Mutating a helical minibinder against a winged helix-turn-helix domain

The target is a winged helix-turn-helix domain from Bacteroidota: MENKKRYYLALSKNSGRLNELDLGEILGFEDNETMQIITQLLSEHKIEYYEKGRCNYIIMKGFRGKNRKVYLY

The starting binder is an 86-residue miniprotein: SEEIEILRGIAKVLLRRIREAVEQGKVDDIREDLVNVLDSIADSLKTLDEELYSKAKEVRDRVEKVSAEEVRRAILEFVREALARL

Structure prediction before any mutation:
């Protein structure tokens, strides 16, 4: 599976629980690779900045599903 | 599956962090944070291990009700069991 797709899946399962860099580390990414992937996902409009959580990025509202939690701390 | 491995990784990081928090912190100063992290751990465990999920919720429900020493003991015991099974 492509690293961008792996990271997108991880974001969808993270629901804001881990910071974006910590999440990348779980997948074996260096911080700069994680940020490059985030930049690509932002440019593709698949994720958005979300300043009220431990993770600064979340899946776009229409893709999160109606029953998923977003952890805000 | 990759989804399962991602959820397992998230759970393990959170478990290690809550262990560190109760070992180094003053429980009375962080009770709300402990509740929130235990909720996050439980949500990570829900599809991985239903028994561990239930235990996380039980510990979480006690955090605001019992002494700081009892909170620390309960969390450390739960973390030890969860890390051994994950």

The binder's first helix lies across a hydrophobic patch formed by target Leu9, Ala10, Leu18, Leu23, Ile26 and Leu27. Around it stand target Arg6, Lys13 and Asn14 in helices and Arg17 and Arg54 in loops; the binder's second helix reaches these last two. All structures and outcomes here are computed predictions, not assay results. Each candidate mutates the baseline, the best design so far, and is compared with it.

1. The first candidate carries S44D and K57R. Binder Ser44, in helix 2, hydrogen-bonds to target Arg17, while Lys57, in helix 3, has no lasting contact. The modelled interaction gets much stronger, and both mutations enter the baseline. The binder repositions, with Asp44 forming salt bridges to target Arg17 and Arg68 and Arg57 staying clear of the interface. An acid between arginines is a plausible explanation, though this candidate does not separate the mutations.

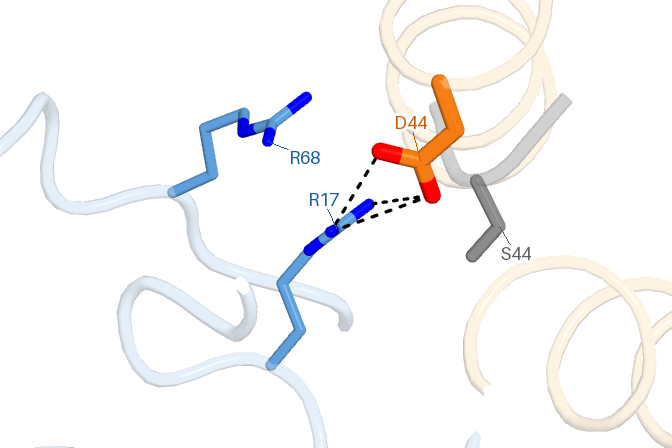
S44D beside target Arg17 and Arg68, with the old side chain gray, the new one orange and target residues blue. Dashes in these pictures mark polar contacts in a single prediction; the description keeps to bonds found in a majority of the models.

2. Next come I10M and D44F. Binder Ile10, in helix 1, nestles among target Lys13, Asn14, Leu18 and Leu23, and Asp44 holds its arginines. The modelled interaction gets weaker. Met10 additionally reaches target Ile26, but Phe44 merely rests against target Arg17. Lost charge pairing may matter, though either mutation could be responsible.

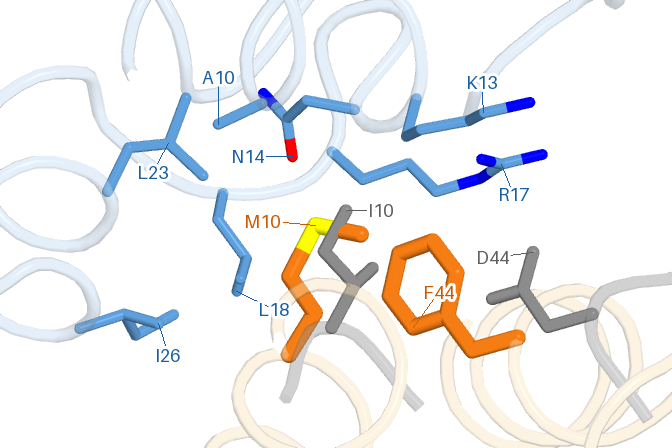
I10M and D44F with target Lys13, Asn14, Arg17, Leu18, Leu23 and Ile26.

3. E20R reverses the charge of a helix 1 residue that has no persistent target contact. The modelled interaction stays about the same, and the baseline stands. Arg20 finds no partner either, which probably explains the indifference.

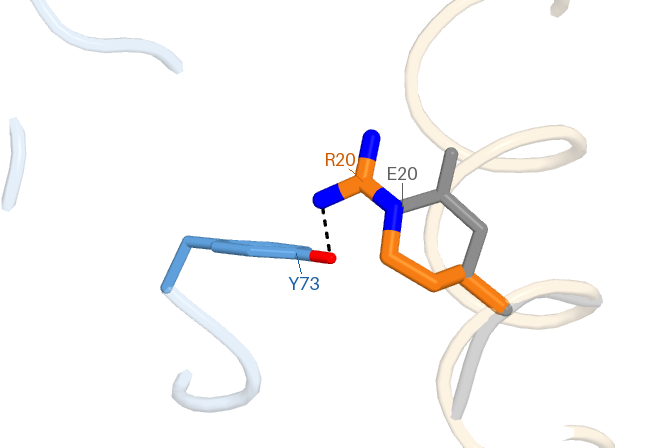
E20R with target Tyr73.

4. D33E and D43N both alter helix 2, where binder Asp33 touches target Tyr71 and Leu72, and Asp43 pairs with target Arg68. Little changes in the modelled interaction, and neither is kept. Glu33 only grazes target Leu72, and Asn43 target Asn67. These contacts with the target's C-terminal stretch seem dispensable, salt bridge included.

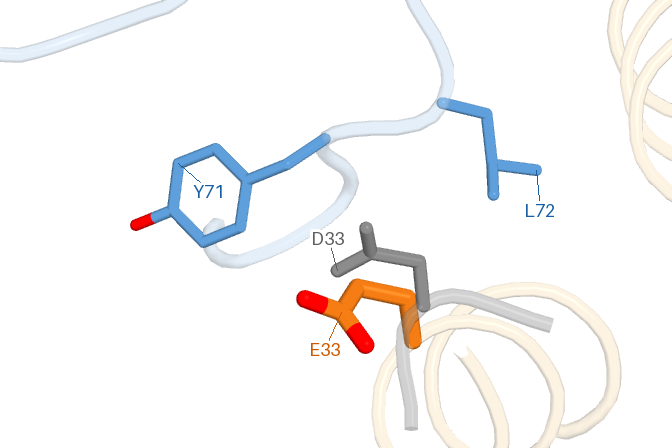
D33E with target Tyr71 and Leu72.

5. This candidate combines E3R and L14Y in helix 1. Binder Glu3 touches target Leu9 and pairs with Lys13; binder Leu14 lies against target Arg17, Leu18 and Val70. The modelled interaction becomes much weaker. The binder moves, Arg3 sits close to the like-charged target Lys13, and Tyr14 hydrogen-bonds to the backbone of target Arg17. Repulsion, the ring's bulk or both may be at fault.

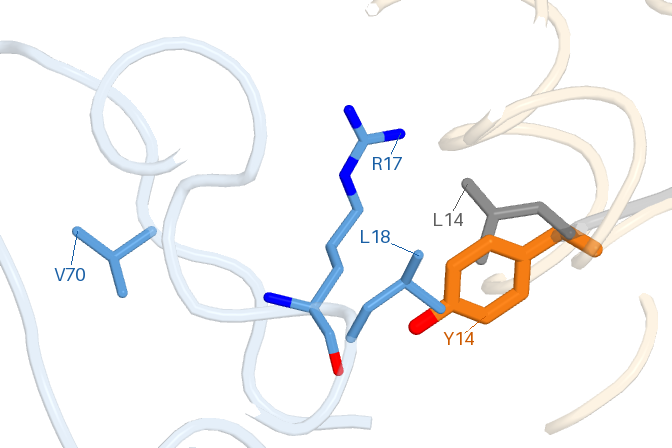
L14Y with target Arg17, Leu18 and Val70.

6. I10Y replaces the isoleucine seated by target Leu18 and Leu23, while N36V changes a helix 2 residue that brushes target Tyr71. The result is a far weaker modelled interaction. No reliable placement of the binder emerges, so contacts cannot explain it. Tyrosine may be too large for the site, but N36V could also contribute.

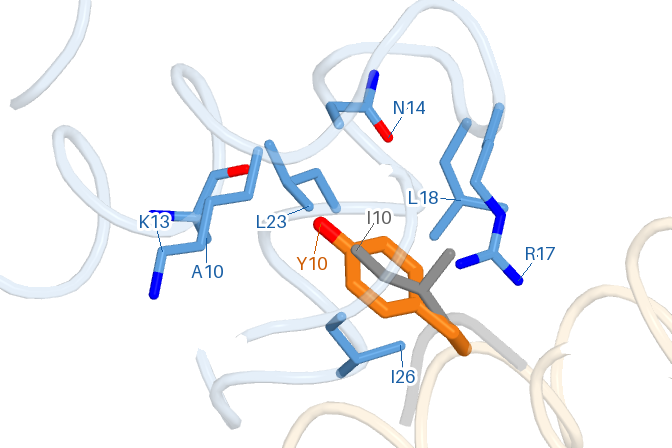
I10Y with target Lys13, Asn14, Leu18 and Leu23.

7. E3V removes the acid paired with target Lys13, and I10F changes the isoleucine next to that lysine. The modelled interaction weakens sharply. Val3 still touches target Leu9 and Lys13, without a salt bridge. Phe10 adds target Ile26, but binder Ile6 loses target Lys13 and binder Leu14 loses target Arg17. The ring may displace its neighbours, an effect inseparable here from the missing charge.

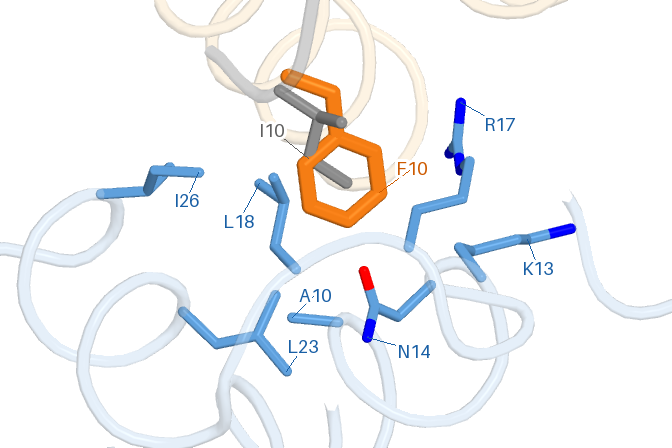
I10F with target Lys13, Asn14, Leu18, Leu23 and Ile26.

8. I10M is paired with L34Y. Binder Ile10 occupies its seat at target Leu18 and Leu23, while Leu34, in helix 2, skims target Leu72. The modelled interaction comes out weaker. Met10 keeps the same partners, Tyr34 has no stable contact, and binder Arg17 ends up near target Arg54. That repulsion or a poorer fit might matter; neither mutation is isolated.

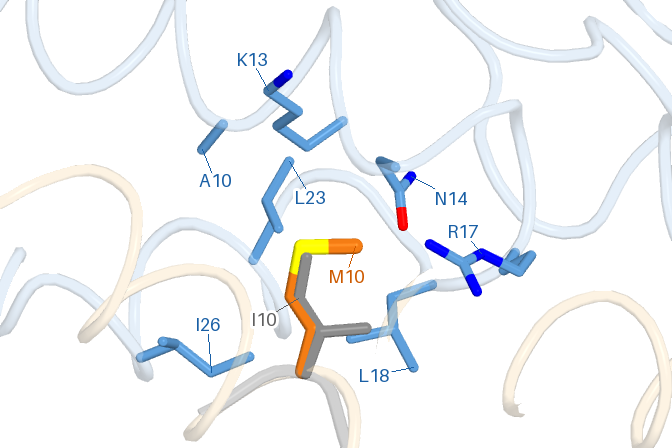
I10M with target Lys13, Asn14, Leu18 and Leu23.

9. A21G removes a helix 1 methyl group that touches target Leu72. The modelled interaction is essentially unchanged, so alanine stays. Gly21 makes no lasting contact, and binder Asp33 and Val37 also release target Leu72, which again looks peripheral.

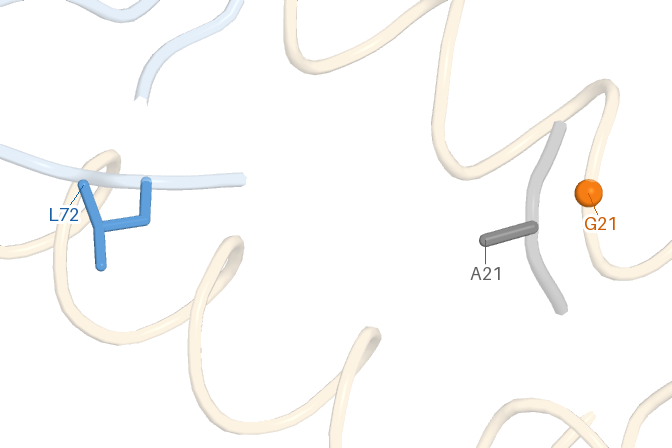
A21G with target Leu72.

10. D44A takes away the carboxylate that bridges target Arg17 and Arg68. The modelled interaction gets much weaker. Ala44 scarcely reaches target Arg17, and the binder settles differently. This lone mutation argues that the acid supplied the first candidate's gain.

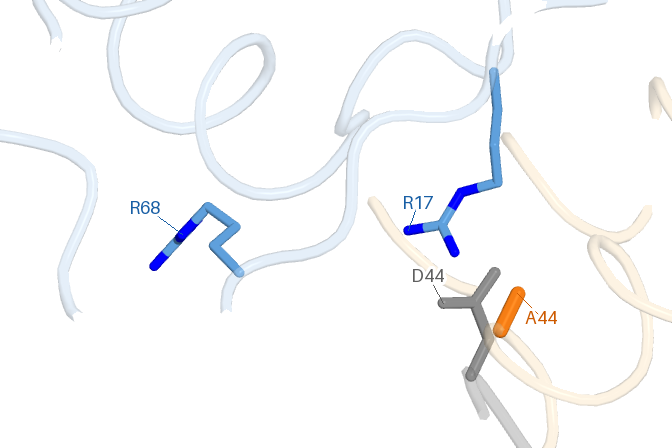
D44A with target Arg17 and Arg68.

11. E2D shortens a helix 1 acid that touches target Leu9 and forms a salt bridge with target Arg6. There is no appreciable change in the modelled interaction, and Glu2 remains. Asp2 only brushes both residues, suggesting that this bridge at the helix tip contributes little.

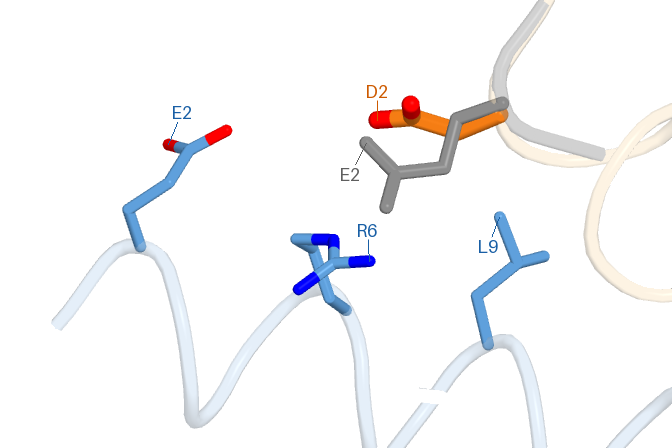
E2D with target Arg6 and Leu9.

12. E3H and D44A together replace the binder acids facing target Lys13 and target Arg17 and Arg68. A much weaker modelled interaction follows. The binder has no dependable position from which to read contacts. D44A alone already costs heavily, so the share of His3 is unknown.

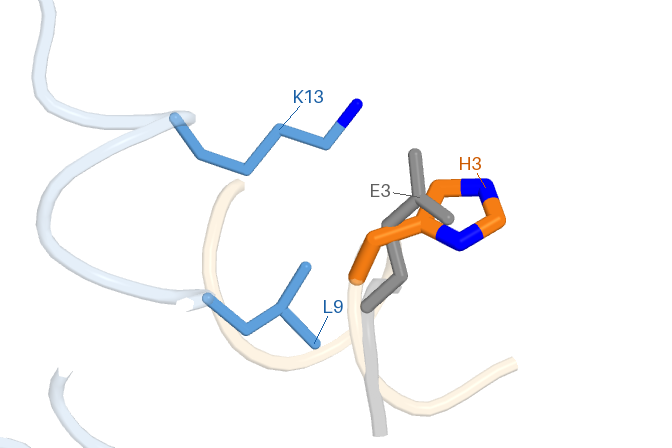
E3H with target Leu9 and Lys13.

13. S40V changes a helix 2 serine that hydrogen-bonds with target Arg17, partly through backbone atoms. The modelled interaction is far weaker. Val40 leans against the arginine without those bonds, and binder Leu14 loses touch with it. This spot probably needs a small hydrogen-bonding group that a branched hydrocarbon cannot replace.

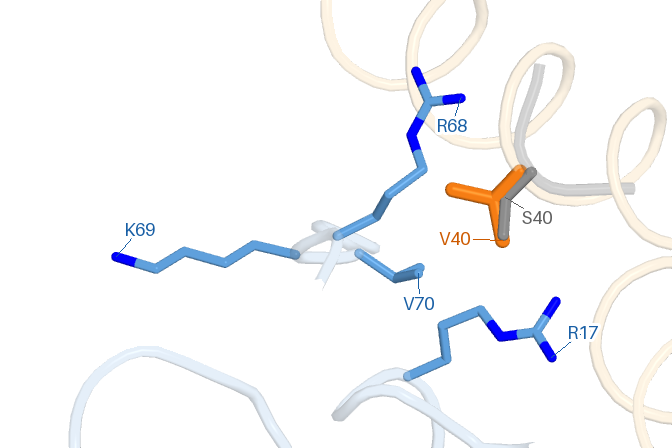
S40V with target Arg17, Arg68, Lys69 and Val70.

14. R17E reverses the charge of binder Arg17, in helix 1, which pairs with target Asp22 and touches target Tyr73. The modelled interaction gets stronger, and Glu17 joins the baseline. It forms a salt bridge with target Arg54 instead. An acid likely suits this largely basic surface better, turning a possible repulsion from Arg54 into attraction.

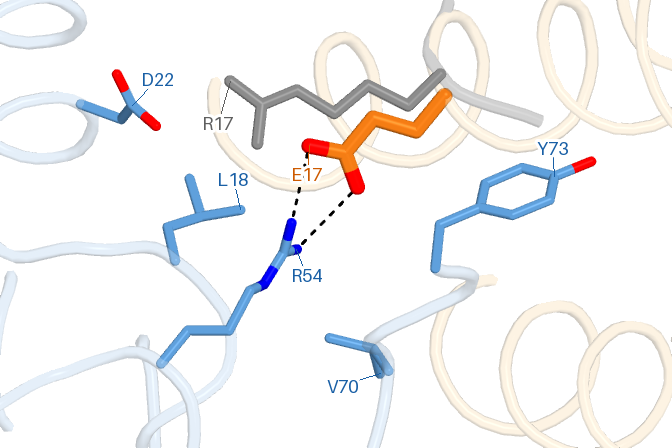
R17E with target Leu18, Asp22, Arg54, Val70 and Tyr73.

15. I10L and E17H alter the isoleucine contacting target Leu23 and its neighbours, and the glutamate paired with target Arg54. The modelled interaction gets considerably weaker. Leu10 trades target Leu23 for Ile26, binder Leu14 loses target Leu18, and His17 only grazes target Tyr73. Altered packing and the lost salt bridge may both count.

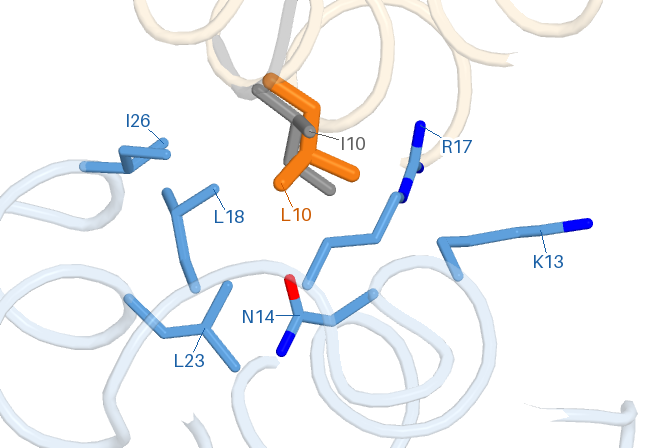
I10L with target Lys13, Asn14, Leu18, Leu23 and Ile26.

16. I6L and L14V reshape the hydrophobic face of helix 1. Binder Ile6 touches target Leu9, Ala10, Lys13 and Leu27, and Leu14 meets target Arg17 and Leu18. This gives a weaker modelled interaction. Val14 keeps its partners, but Leu6 loses target Lys13 and Leu27, and the binder shifts, bringing Glu17 near target Asp22. Either change in shape could unsettle the fit.

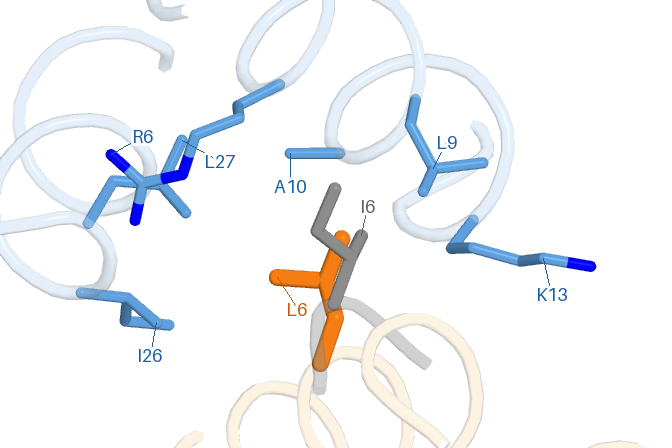
I6L with target Leu9, Ala10, Lys13 and Leu27.

17. I10M now appears alone, replacing the isoleucine amid target Lys13, Asn14, Leu18 and Leu23. The modelled interaction weakens greatly, and the binder cannot be placed with confidence. Contacts offer no explanation, but isoleucine's compact, β-branched shape may be what fits. That would agree with the leucine and aromatic candidates, although those carried other mutations.

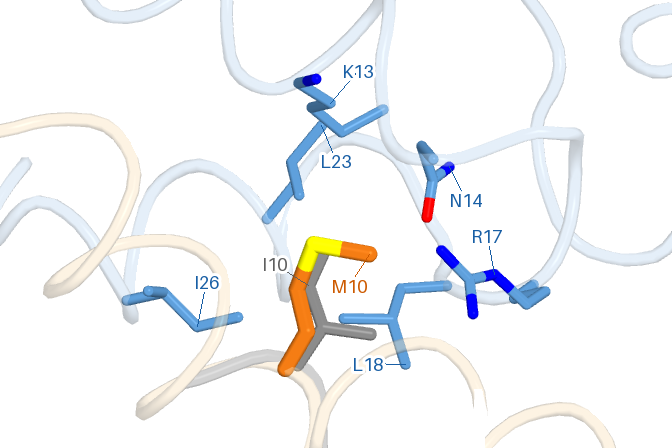
I10M with target Lys13, Asn14, Arg17, Leu18, Leu23 and Ile26.

18. D44H replaces the acid that, in this baseline, pairs with target Arg17. The modelled interaction again gets much weaker. The binder moves, and His44 lies against that arginine and hydrogen-bonds to the backbone of target Lys13. As with alanine and phenylalanine, the negative charge is gone, and a hydrogen bond apparently cannot compensate.

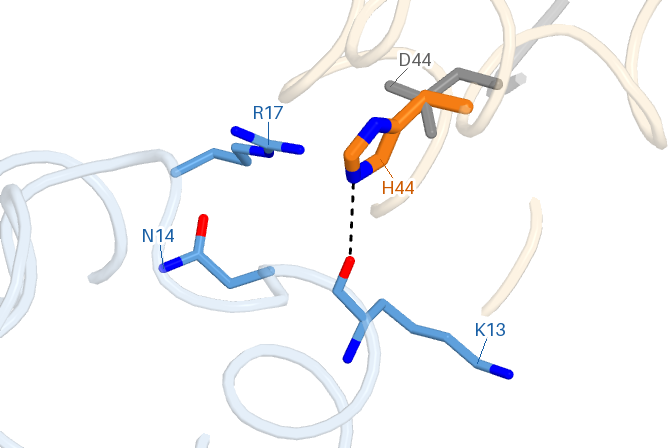
D44H with target Lys13, Asn14 and Arg17.

19. I10M is combined with I18L. Binder Ile10 sits against target Leu18 and Leu23, whereas binder Ile18, further along helix 1, makes no regular contact. The modelled interaction is much weaker, with no trustworthy arrangement of the complex. This mirrors I10M alone, so Leu18 in the binder offers no evident rescue.

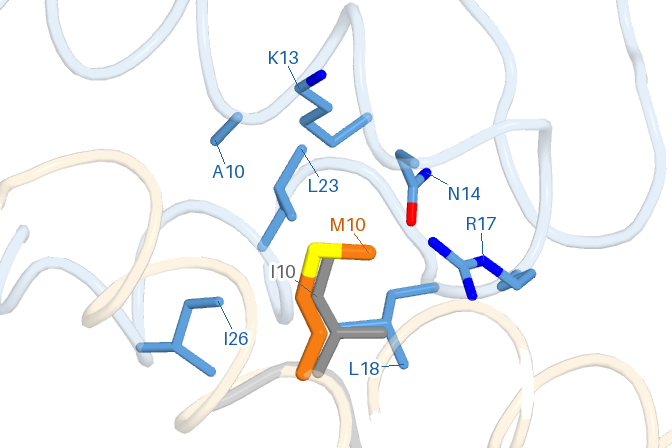
I10M with target Ala10, Lys13, Asn14, Leu18 and Leu23.

The best design is candidate 14, carrying R17E, S44D and K57R: SEEIEILRGIAKVLLREIREAVEQGKVDDIREDLVNVLDSIADDLKTLDEELYSKAREVRDRVEKVSAEEVRRAILEFVREALARL

Its interface is modelled with confidence, and its predicted binding is much stronger than the starting binder's.

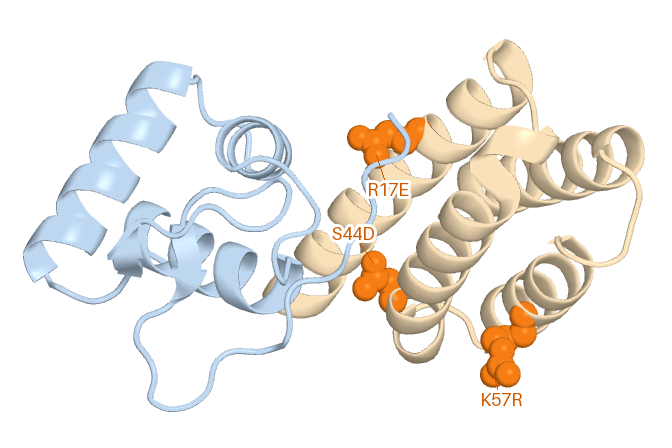
The final complex, with the target pale blue, the binder pale orange and side chains that differ from the start as orange spheres.

The predictions favor a snug aliphatic face on helix 1, bordered by acids. Binder Ile6, Ile10, Val13 and Leu14 cover the target's hydrophobic patch. Position 10 prefers isoleucine: every candidate replacing it fares worse, although only methionine is tested alone. Evidence for Ile6 and Leu14 comes from paired mutations, and Val13 is never varied.

Target Arg17 is best met by an acid at binder position 44 and a small hydrogen-bonding serine at 40, and target Arg54 by glutamate at binder position 17. Binder Glu3 against target Lys13 also looks worth keeping, though it is never changed alone. The changes tried at binder positions 2, 20, 21, 33 and 43 make little difference. The predictions argue against removing the charge at 44, putting valine at 40, reshaping the side chain at 10, or placing positive charge near the target's basic residues.